Binder design against a bacterial VanW family protein

The target, a VanW family protein: MWDLLFGAMLSVFVAGKSQFSGVQPLASHAFSMGYRYQDPWVSEVFADNILLTLAYMRQTVRKGEPVDWSTVREPFHWSLDIEPGSVVTYHANVLPKYERIAIPLTNVYFNGSEGFRSDGYLVGDGTCQLASLLSWVARDAGLTVEAPVNHDFAAIPEVPKEQGVSIYSHPTNKARSATQNLYIQNDFSRVVRFAFHYDGETLRISASKLL

The starting minibinder: SDIDIVLGEAMLLNDIFHVVVVDKDNNVKIFTTDEDDITDDLDDYTLTEIDSDDVDGTVTEIVLLWDEDDVLISVWTDKGLFNFTLDEDGNLSQ

Predicted complex (target, then binder):
């Protein structure tokens, strides 16, 4: 077993000397998951809804299944690779120009039947904050980002206001859902890897160009 | 020299090549060198070790991340998660 791992590592070093190890860091941003708001309960709701969204993206929770919050709240790391020319979207309700090419990260509507929590004002609060962090990383990585509706009505803790993205998804209001989405296109000639890392306190998203 | 490596990850950040490995004795070792000095011999690299007292359990995965000029080293074990920061001057902290 270790001989195979050692051999793979040596191959990476040889390739890396000629081609920078095959990985190029592009952008990395993070925000704290605790204490985003003065009220600890509100902070918990936002954090839970962000983590549940990530659990759906990772497919550790599926629609129609009970949410196991102990699993949803666990530290995790996860990545996805975006092929050259591919378009990923935050959710599945997309603009017509993307209908045949979009790769949605989730197919949820961020509602109570999907396990999303209410903070007393809205169910599913936090999904815009996650999308805004992802948008920030994608823009700084040099990817093509389209977010037709910004999130300029309220600050998102630890995210620059100009990076704010409004997210909305509903089974019957498809036009509004498509405009309140995030569209990321990989215009590089190489694969771009988005990495998500949650250590129990901090959520970090990073983008790297492979090879 | 000859390290019995069971896990390894590498990242190039700010012209410094970082290699983080776990040996058969569960020791986490960080090797660094300038990009222009990359070789296939880790003896040519600067070694920094993570203190075994700062990691509990058997290492199952190493994840390398960064924040500006800092390398973030996430050590995943069967007992938990242990995070370390290596700054641009080579100072390791938790």
């Amino acid at each position: 077993m270790w001989d195979l791992l050692f051999g793979a590592m040596l191959s990476v070093f040889v390739a890396g000397k000629s081609q920078f190890s095959g990985v190029q860091p592009l952008a990395s941003h993070a925000f704290s998951m605790g204490y985003r708001y003065q009220d600890p309960w509100v902070s918990e709701v936002f954090a839970d809804n962000i983590l549940l969204t990530l659990a759906y993206m990772r497919q550790t929770v599926r629609k129609g299944e009970p949410v196991d919050w102990s699993t949803v709240r666990e530290p995790f790391h996860w990545s996805l690779d975006i092929e050259p020319g591919s378009v990923v979207t935050y959710h599945a309700n997309v603009l017509p120009k993307y209908e045949r090419i979009a790769i949605p990260l989730t197919n949820v509507y961020f509602n109570g039947s999907e396990g999303f929590r209410s903070d007393g004002y809205l169910v599913g609060d936090g999904t815009c904050q996650l999308a805004s962090l992802l948008s920030w990383v994608a823009r700084d990585a040099g990817l093509t980002v389209e977010a037709p509706v910004n999130h300029d009505f309220a600050a998102i803790p630890e995210v620059p206001k100009e990076q704010g993205v409004s997210i909305y998804s509903h089974p019957t209001n498809k036009a509004r859902s498509a405009t309140q989405n995030l569209y990321i296109q990989n215009d590089f000639s190489r694969v771009v890897r988005f990495a998500f890392h949650y250590d129990g306190e901090t959520l970090r998203i990073s983008a790297s160009k492979l090879l | 020299s000859d390290i019995d490596i069971v896990l390894g990850e590498a990242m190039l950040l700010n012209d410094i090549f970082h290699v983080v490995v776990v040996d058969k004795d569960n020791n986490v070792k960080i090797f660094t060198t300038d990009e222009d000095d990359i070789t296939d011999d880790l003896d040519d690299y600067t070694l920094t070790e993570i203190d075994s007292d700062d990691v509990d359990g058997t290492v199952t995965e190493i994840v390398l991340l960064w924040d500006e000029d800092d390398v973030l080293i996430s050590v995943w074990t069967d007992k938990g998660l242990f995070n370390f920061t290596l700054d641009e001057d080579g100072n390791l902290s938790q």

All structures and binding outcomes here were predicted by computation, and none was measured.

1. With L81R, the binder likely ranked far below the starting design in predicted affinity. On strand 7, the binder's L81 had packed against target D199. Arginine might have paired with that acid, but it lay against target P75 instead, and binder N83 lost its hydrogen bond to D199 as the pose shifted. A nearby opposite charge did not guarantee a salt bridge. The starting design remained the incumbent, the best so far.

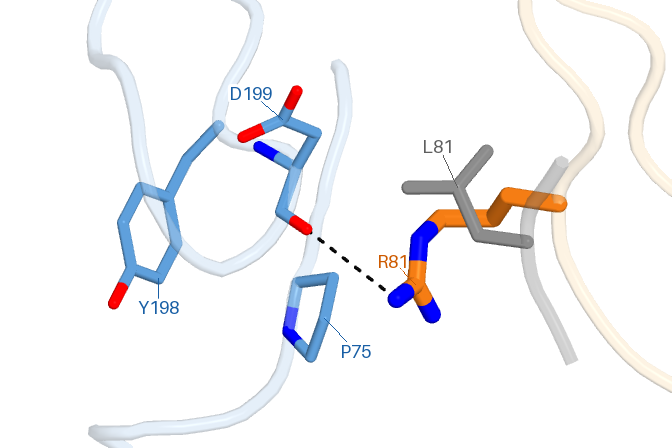
L81R, with the old side chain in gray, the new one in orange, and target P75, Y198 and D199 in blue. Dashes in these pictures mark polar contacts in a single prediction; the text goes by what most predictions agree on, which may be fewer bonds.

2. It would seem that L65K+D67Q left predicted affinity much lower. On binder strand 5, L65 had packed against target H197 and R204, while D67 formed a salt bridge with R204. The mutant could not be placed reliably on the target. Adding a positive charge beside that arginine while removing its acidic partner plausibly did the harm, though neither swap was tested alone. Both were discarded.

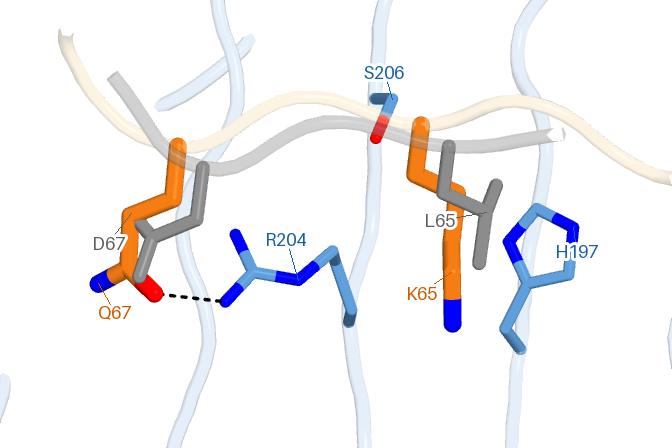
L65K+D67Q near target H197, R204 and S206.

3. The F17N+L72H mutant's computed affinity probably sank below the incumbent's. Binder F17, on strand 2, had rested against target F13, and binder L72, on strand 6, against target R204. Neither polar replacement held a steady contact, and the pose moved. Lost nonpolar packing was a reasonable explanation, although the cost could not be divided between the swaps. The incumbent stood.

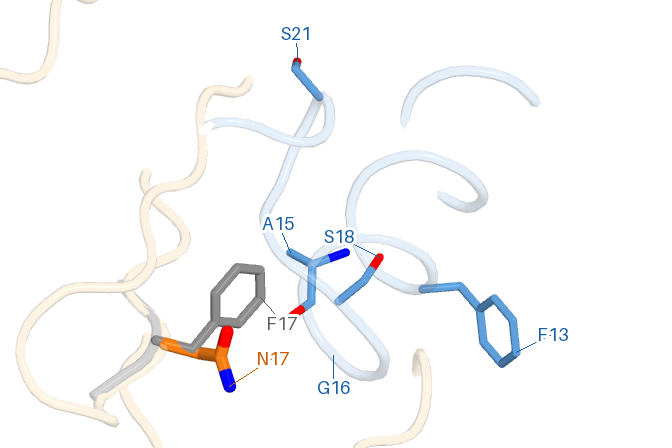
F17N near target F13, A15, G16, S18 and S21.

4. G8V+W66F+S74D was flagged for a possible loss of predicted affinity. Binder V8 reached target Q19, where glycine had made no lasting contact. Binder F66 kept the tryptophan's packing on target P25, A27, S28 and S206 and its backbone hydrogen bond to S28, but lost the one to R204. Binder D74 hydrogen-bonded to target H197, as serine had. In the shifted pose, binder F17 also left target F13. No single swap could be blamed, and none was kept.

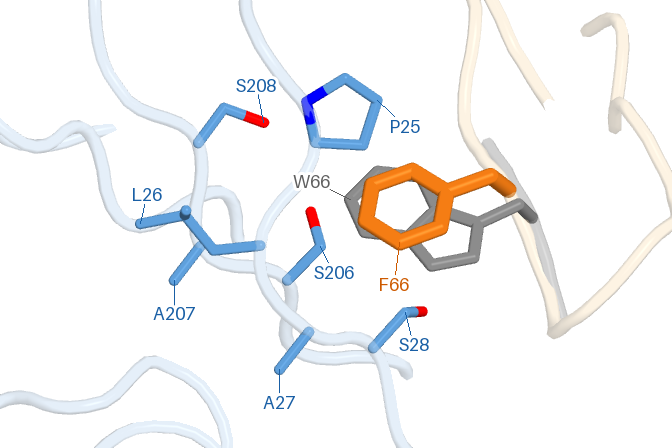
W66F beside target P25, A27, S28 and S206.

5. With D40E in place, the binder appeared to outbind the incumbent in the prediction. This binder loop residue had only grazed target L10, and the longer glutamate grazed target F13 and V14 instead. The pose shifted, taking binder F17 from target F13 to G16. Such faint contacts did not explain the gain, which may have come from the repositioning. This mutant became the incumbent.

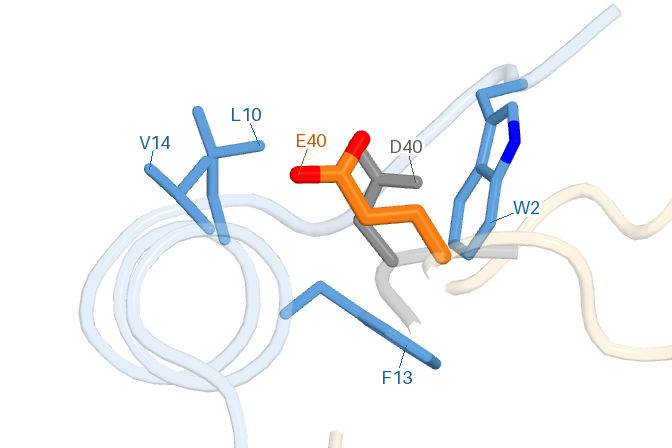
D40E near target W2, L10, F13 and V14.

6. With E61S+S74D+N91D, the binder likely fell below the incumbent in modelled affinity. Binder S61 kept the glutamate's hydrogen bond to target H77 but lost its packing there. Binder D74 preserved the serine's contacts with target H197, and position 91 stayed clear of the target. As the pose changed, binder A10 formed a backbone hydrogen bond with target V23, and binder M11 packed on V23 and P25. Meanwhile, binder L12 and F17 lost target F20, and F17 also lost G16. The swaps were dropped. S74D had now appeared in two losing mutants, but never alone.

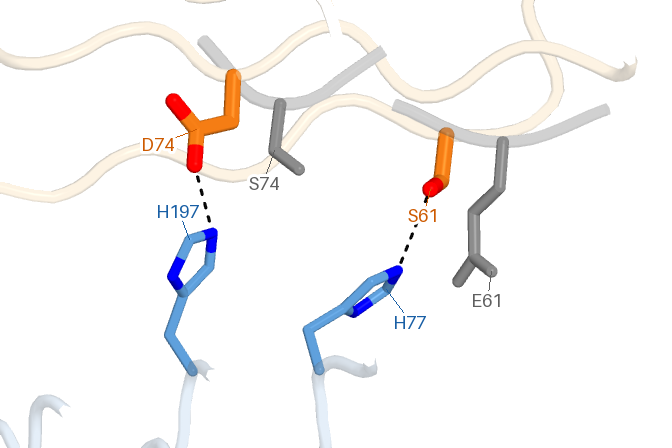
S74D and E61S beside target H77 and H197.

7. It would seem that E61S+D67E+N83E left predicted affinity higher. Binder S61 again hydrogen-bonded to target H77. Binder E67 kept the salt bridge to target R204, without the aspartate's packing. Binder E83 gave up the asparagine's hydrogen bond to target D199 and put a like charge beside it, normally a liability. Binder A10 and M11 gained the same contacts as in the previous mutant, while binder L12, F17 and I38 left target F20, G16 and K17, respectively. Because E61S and the new strand contacts had also occurred in a loser, neither ensured a gain. All three swaps entered the incumbent, with the credit unassigned.

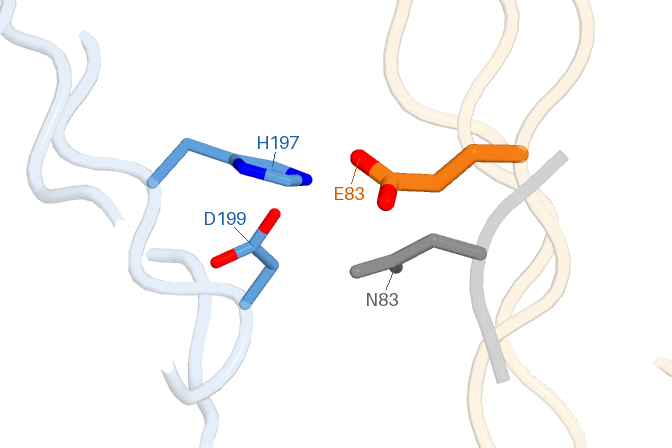
N83E beside target H197 and D199.

8. The F17Y+W66M mutant's predicted affinity probably dropped below the incumbent's. Binder F17 had merely brushed target L211, and tyrosine found no steady partner. Binder M66 still packed on target P25 and A27 and made a backbone hydrogen bond to S28, but lost the tryptophan's packing on S28 and S206. Binder E67 gained packing on target R204, while binder V63 lost target H197. A broad ring may have covered the patch around position 66 better than a flexible chain, though the paired swap left this unproven. Neither was retained.

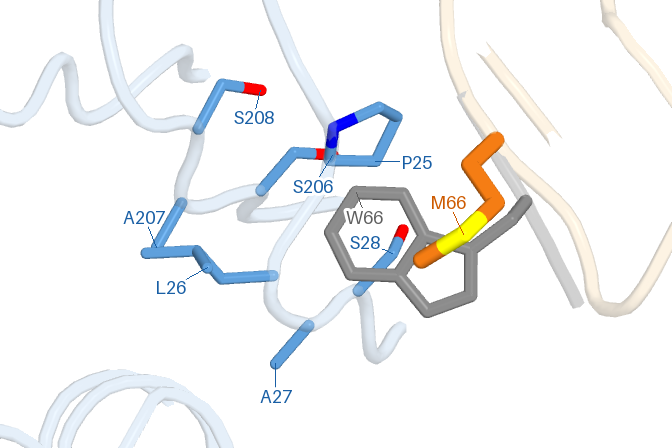
W66M beside target P25, A27, S28 and S206.

9. I38L+L81F was flagged as probably making no difference to predicted affinity. In a binder loop, L38 just reached target M1, whereas isoleucine had had no stable contact. Binder F81 kept the leucine's packing on target D199 and added P75. Set beside L81R, this suggested that position 81 tolerated nonpolar bulk better than a positive charge. The incumbent was unchanged.

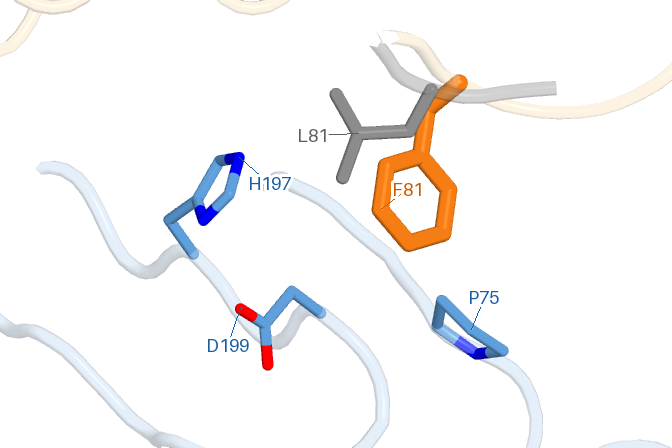
L81F near target P75, H197 and D199.

10. With L7Y+E9L+I38W in place, the binder was predicted to underperform the incumbent badly. Binder L7, on strand 1, had only skimmed target F13, and binder E9 and I38 had no steady target contacts. The mutant yielded no trustworthy binding geometry. The old contacts did not account for so large a loss, and the swaps were set aside together.

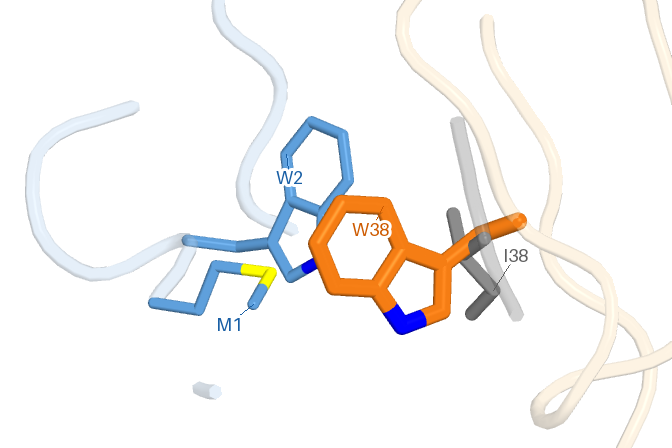
I38W, overlaid on the earlier design's pose, near target M1 and W2.

11. With L7K, the binder likely ranked far below the incumbent in computed affinity. Again no dependable pose emerged, this time from a single swap. Binder L7's light touch on target F13 seemed too little to explain this. The leucine may instead have supported the binder's own fold or the placement of strand 1, a role poorly suited to a charged side chain. Leucine stayed.

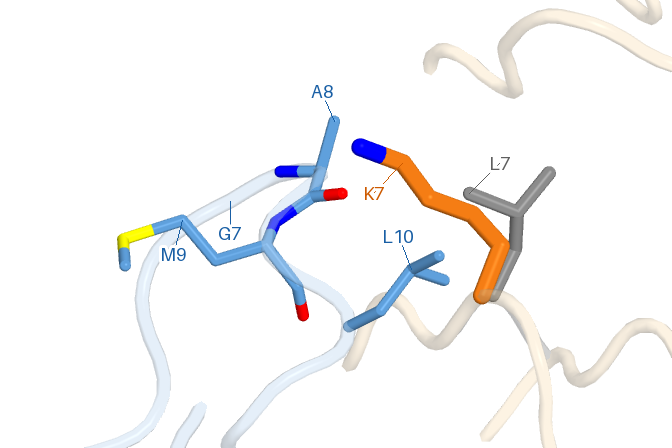
L7K, overlaid on the earlier design's pose, near target G7, A8, M9 and L10.

12. It would seem that E83Q left modelled affinity much lower. The swap removed the binder's negative charge beside target D199, and glutamine made only glancing contact with target H197 and D199. Simple electrostatics would have suggested an improvement, and the contacts did not explain the loss. An apparently unfavorable pairing was therefore not necessarily safe to remove. E83 was kept.

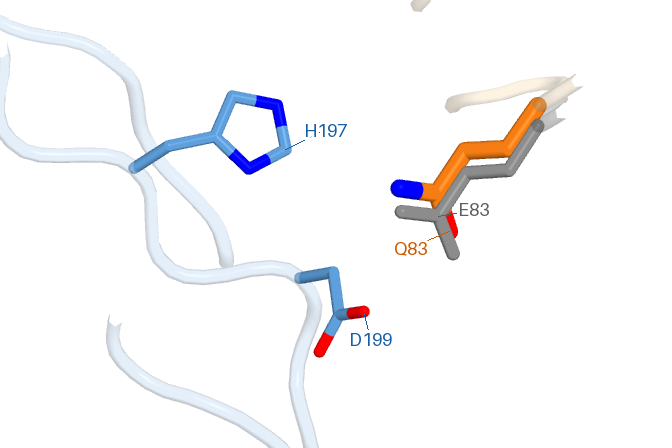
E83Q beside target H197 and D199.

13. The L7R+L12Y+E83D mutant's predicted affinity probably slipped below the incumbent's. Binder R7 lost the leucine's faint contact with target F13. Binder Y12 kept the backbone hydrogen bond to target V23 and added packing on W2 and F6, while binder D83 still set a like charge near target D199. Binder L42 also reached target F13 in the altered pose. Given L7K, the arginine was a suspect, but it was not isolated. Despite the added packing, the incumbent stood.

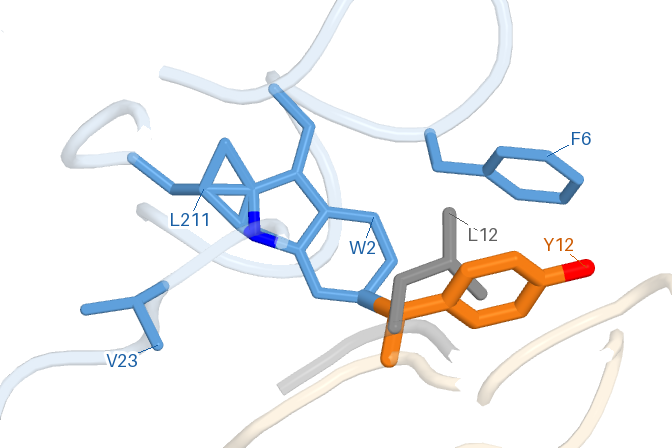
L12Y near target W2, F6, V23 and L211.

14. I38L was flagged as likely neutral for predicted affinity. The pose shifted, and binder L38 packed on target L10, where isoleucine had made no steady contact. As in the I38L+L81F mutant, a new contact from this loop brought no clear benefit, so I38 was retained.

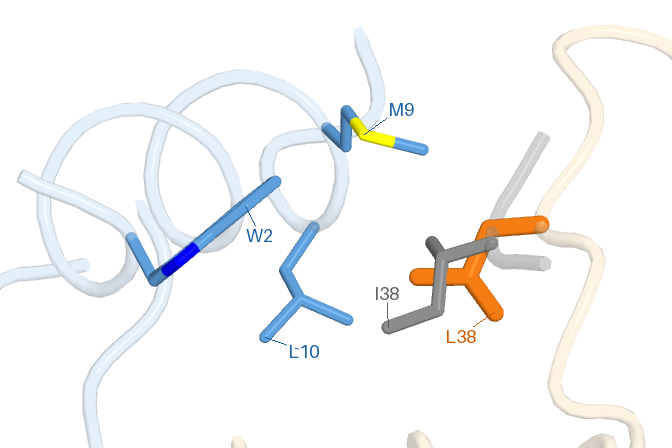
I38L near target W2, M9 and L10.

15. With L13M+F17L in place, the binder appeared to outbind the incumbent in the prediction. On binder strand 1, M13 packed on target P25, as leucine had. Binder L17 packed on F6 in a target helix, replacing the phenylalanine's marginal contact with target L211. A smaller nonpolar side chain may have fitted better there, consistent with the losses of the mutants carrying asparagine or tyrosine. Position 17 was never changed alone, however, so the credit belonged to the pair. Both swaps were kept.

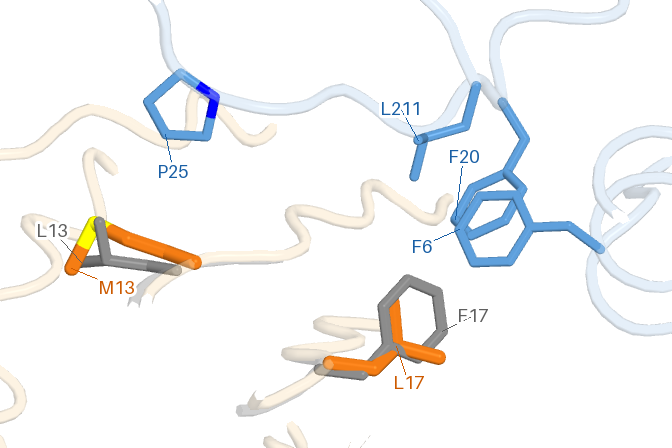
F17L and L13M near target F6, F20, P25 and L211.

This last incumbent was the best design overall. It carried L13M+F17L+D40E+E61S+D67E+N83E, had a confidently modelled interface, and was predicted to bind far better than the starting design.

Its sequence: SDIDIVLGEAMLMNDILHVVVVDKDNNVKIFTTDEDDITEDLDDYTLTEIDSDDVDGTVTSIVLLWEEDDVLISVWTDKGLFEFTLDEDGNLSQ

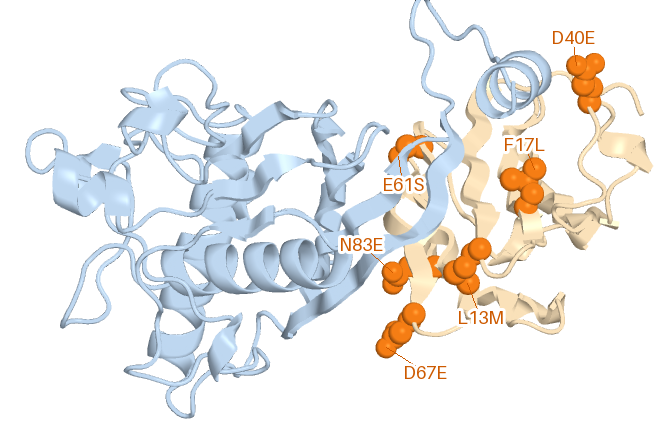
The final complex, with the target in pale blue, the binder in pale orange, and side chains that differ from the start as orange spheres.

The predictions favored a binder whose strand 1 paired with a target strand, through backbone hydrogen bonds from A10 to target S21 and V23 and from L12 to V23. Nonpolar side chains surrounded this pairing: binder M11 and M13 on target P25, and binder A10, L12 and L17 on the target aromatics W2, F6 and F20.

Along binder strands 5 and 6, the favored design placed tryptophan 66 across target P25, A27, S28 and S206, and an acid at 67 against target R204. Nonpolar V63, L65 and W76 covered the surface around target H77 and H197, with binder serines 61 and 74 hydrogen-bonding to those histidines. Near target D199, the predictions favored leucine or phenylalanine at binder position 81 and, despite the like charge, glutamate at 83. Glutamate also beat aspartate at binder position 40.

The clearest swaps to avoid were L7K, L81R and E83Q, each predicted to be very costly alone. Replacing binder W66, making position 17 polar, introducing S74D, or combining L65K with D67Q was also disfavored, though only within multiple swaps. Extra contacts alone were no assurance of better predicted binding.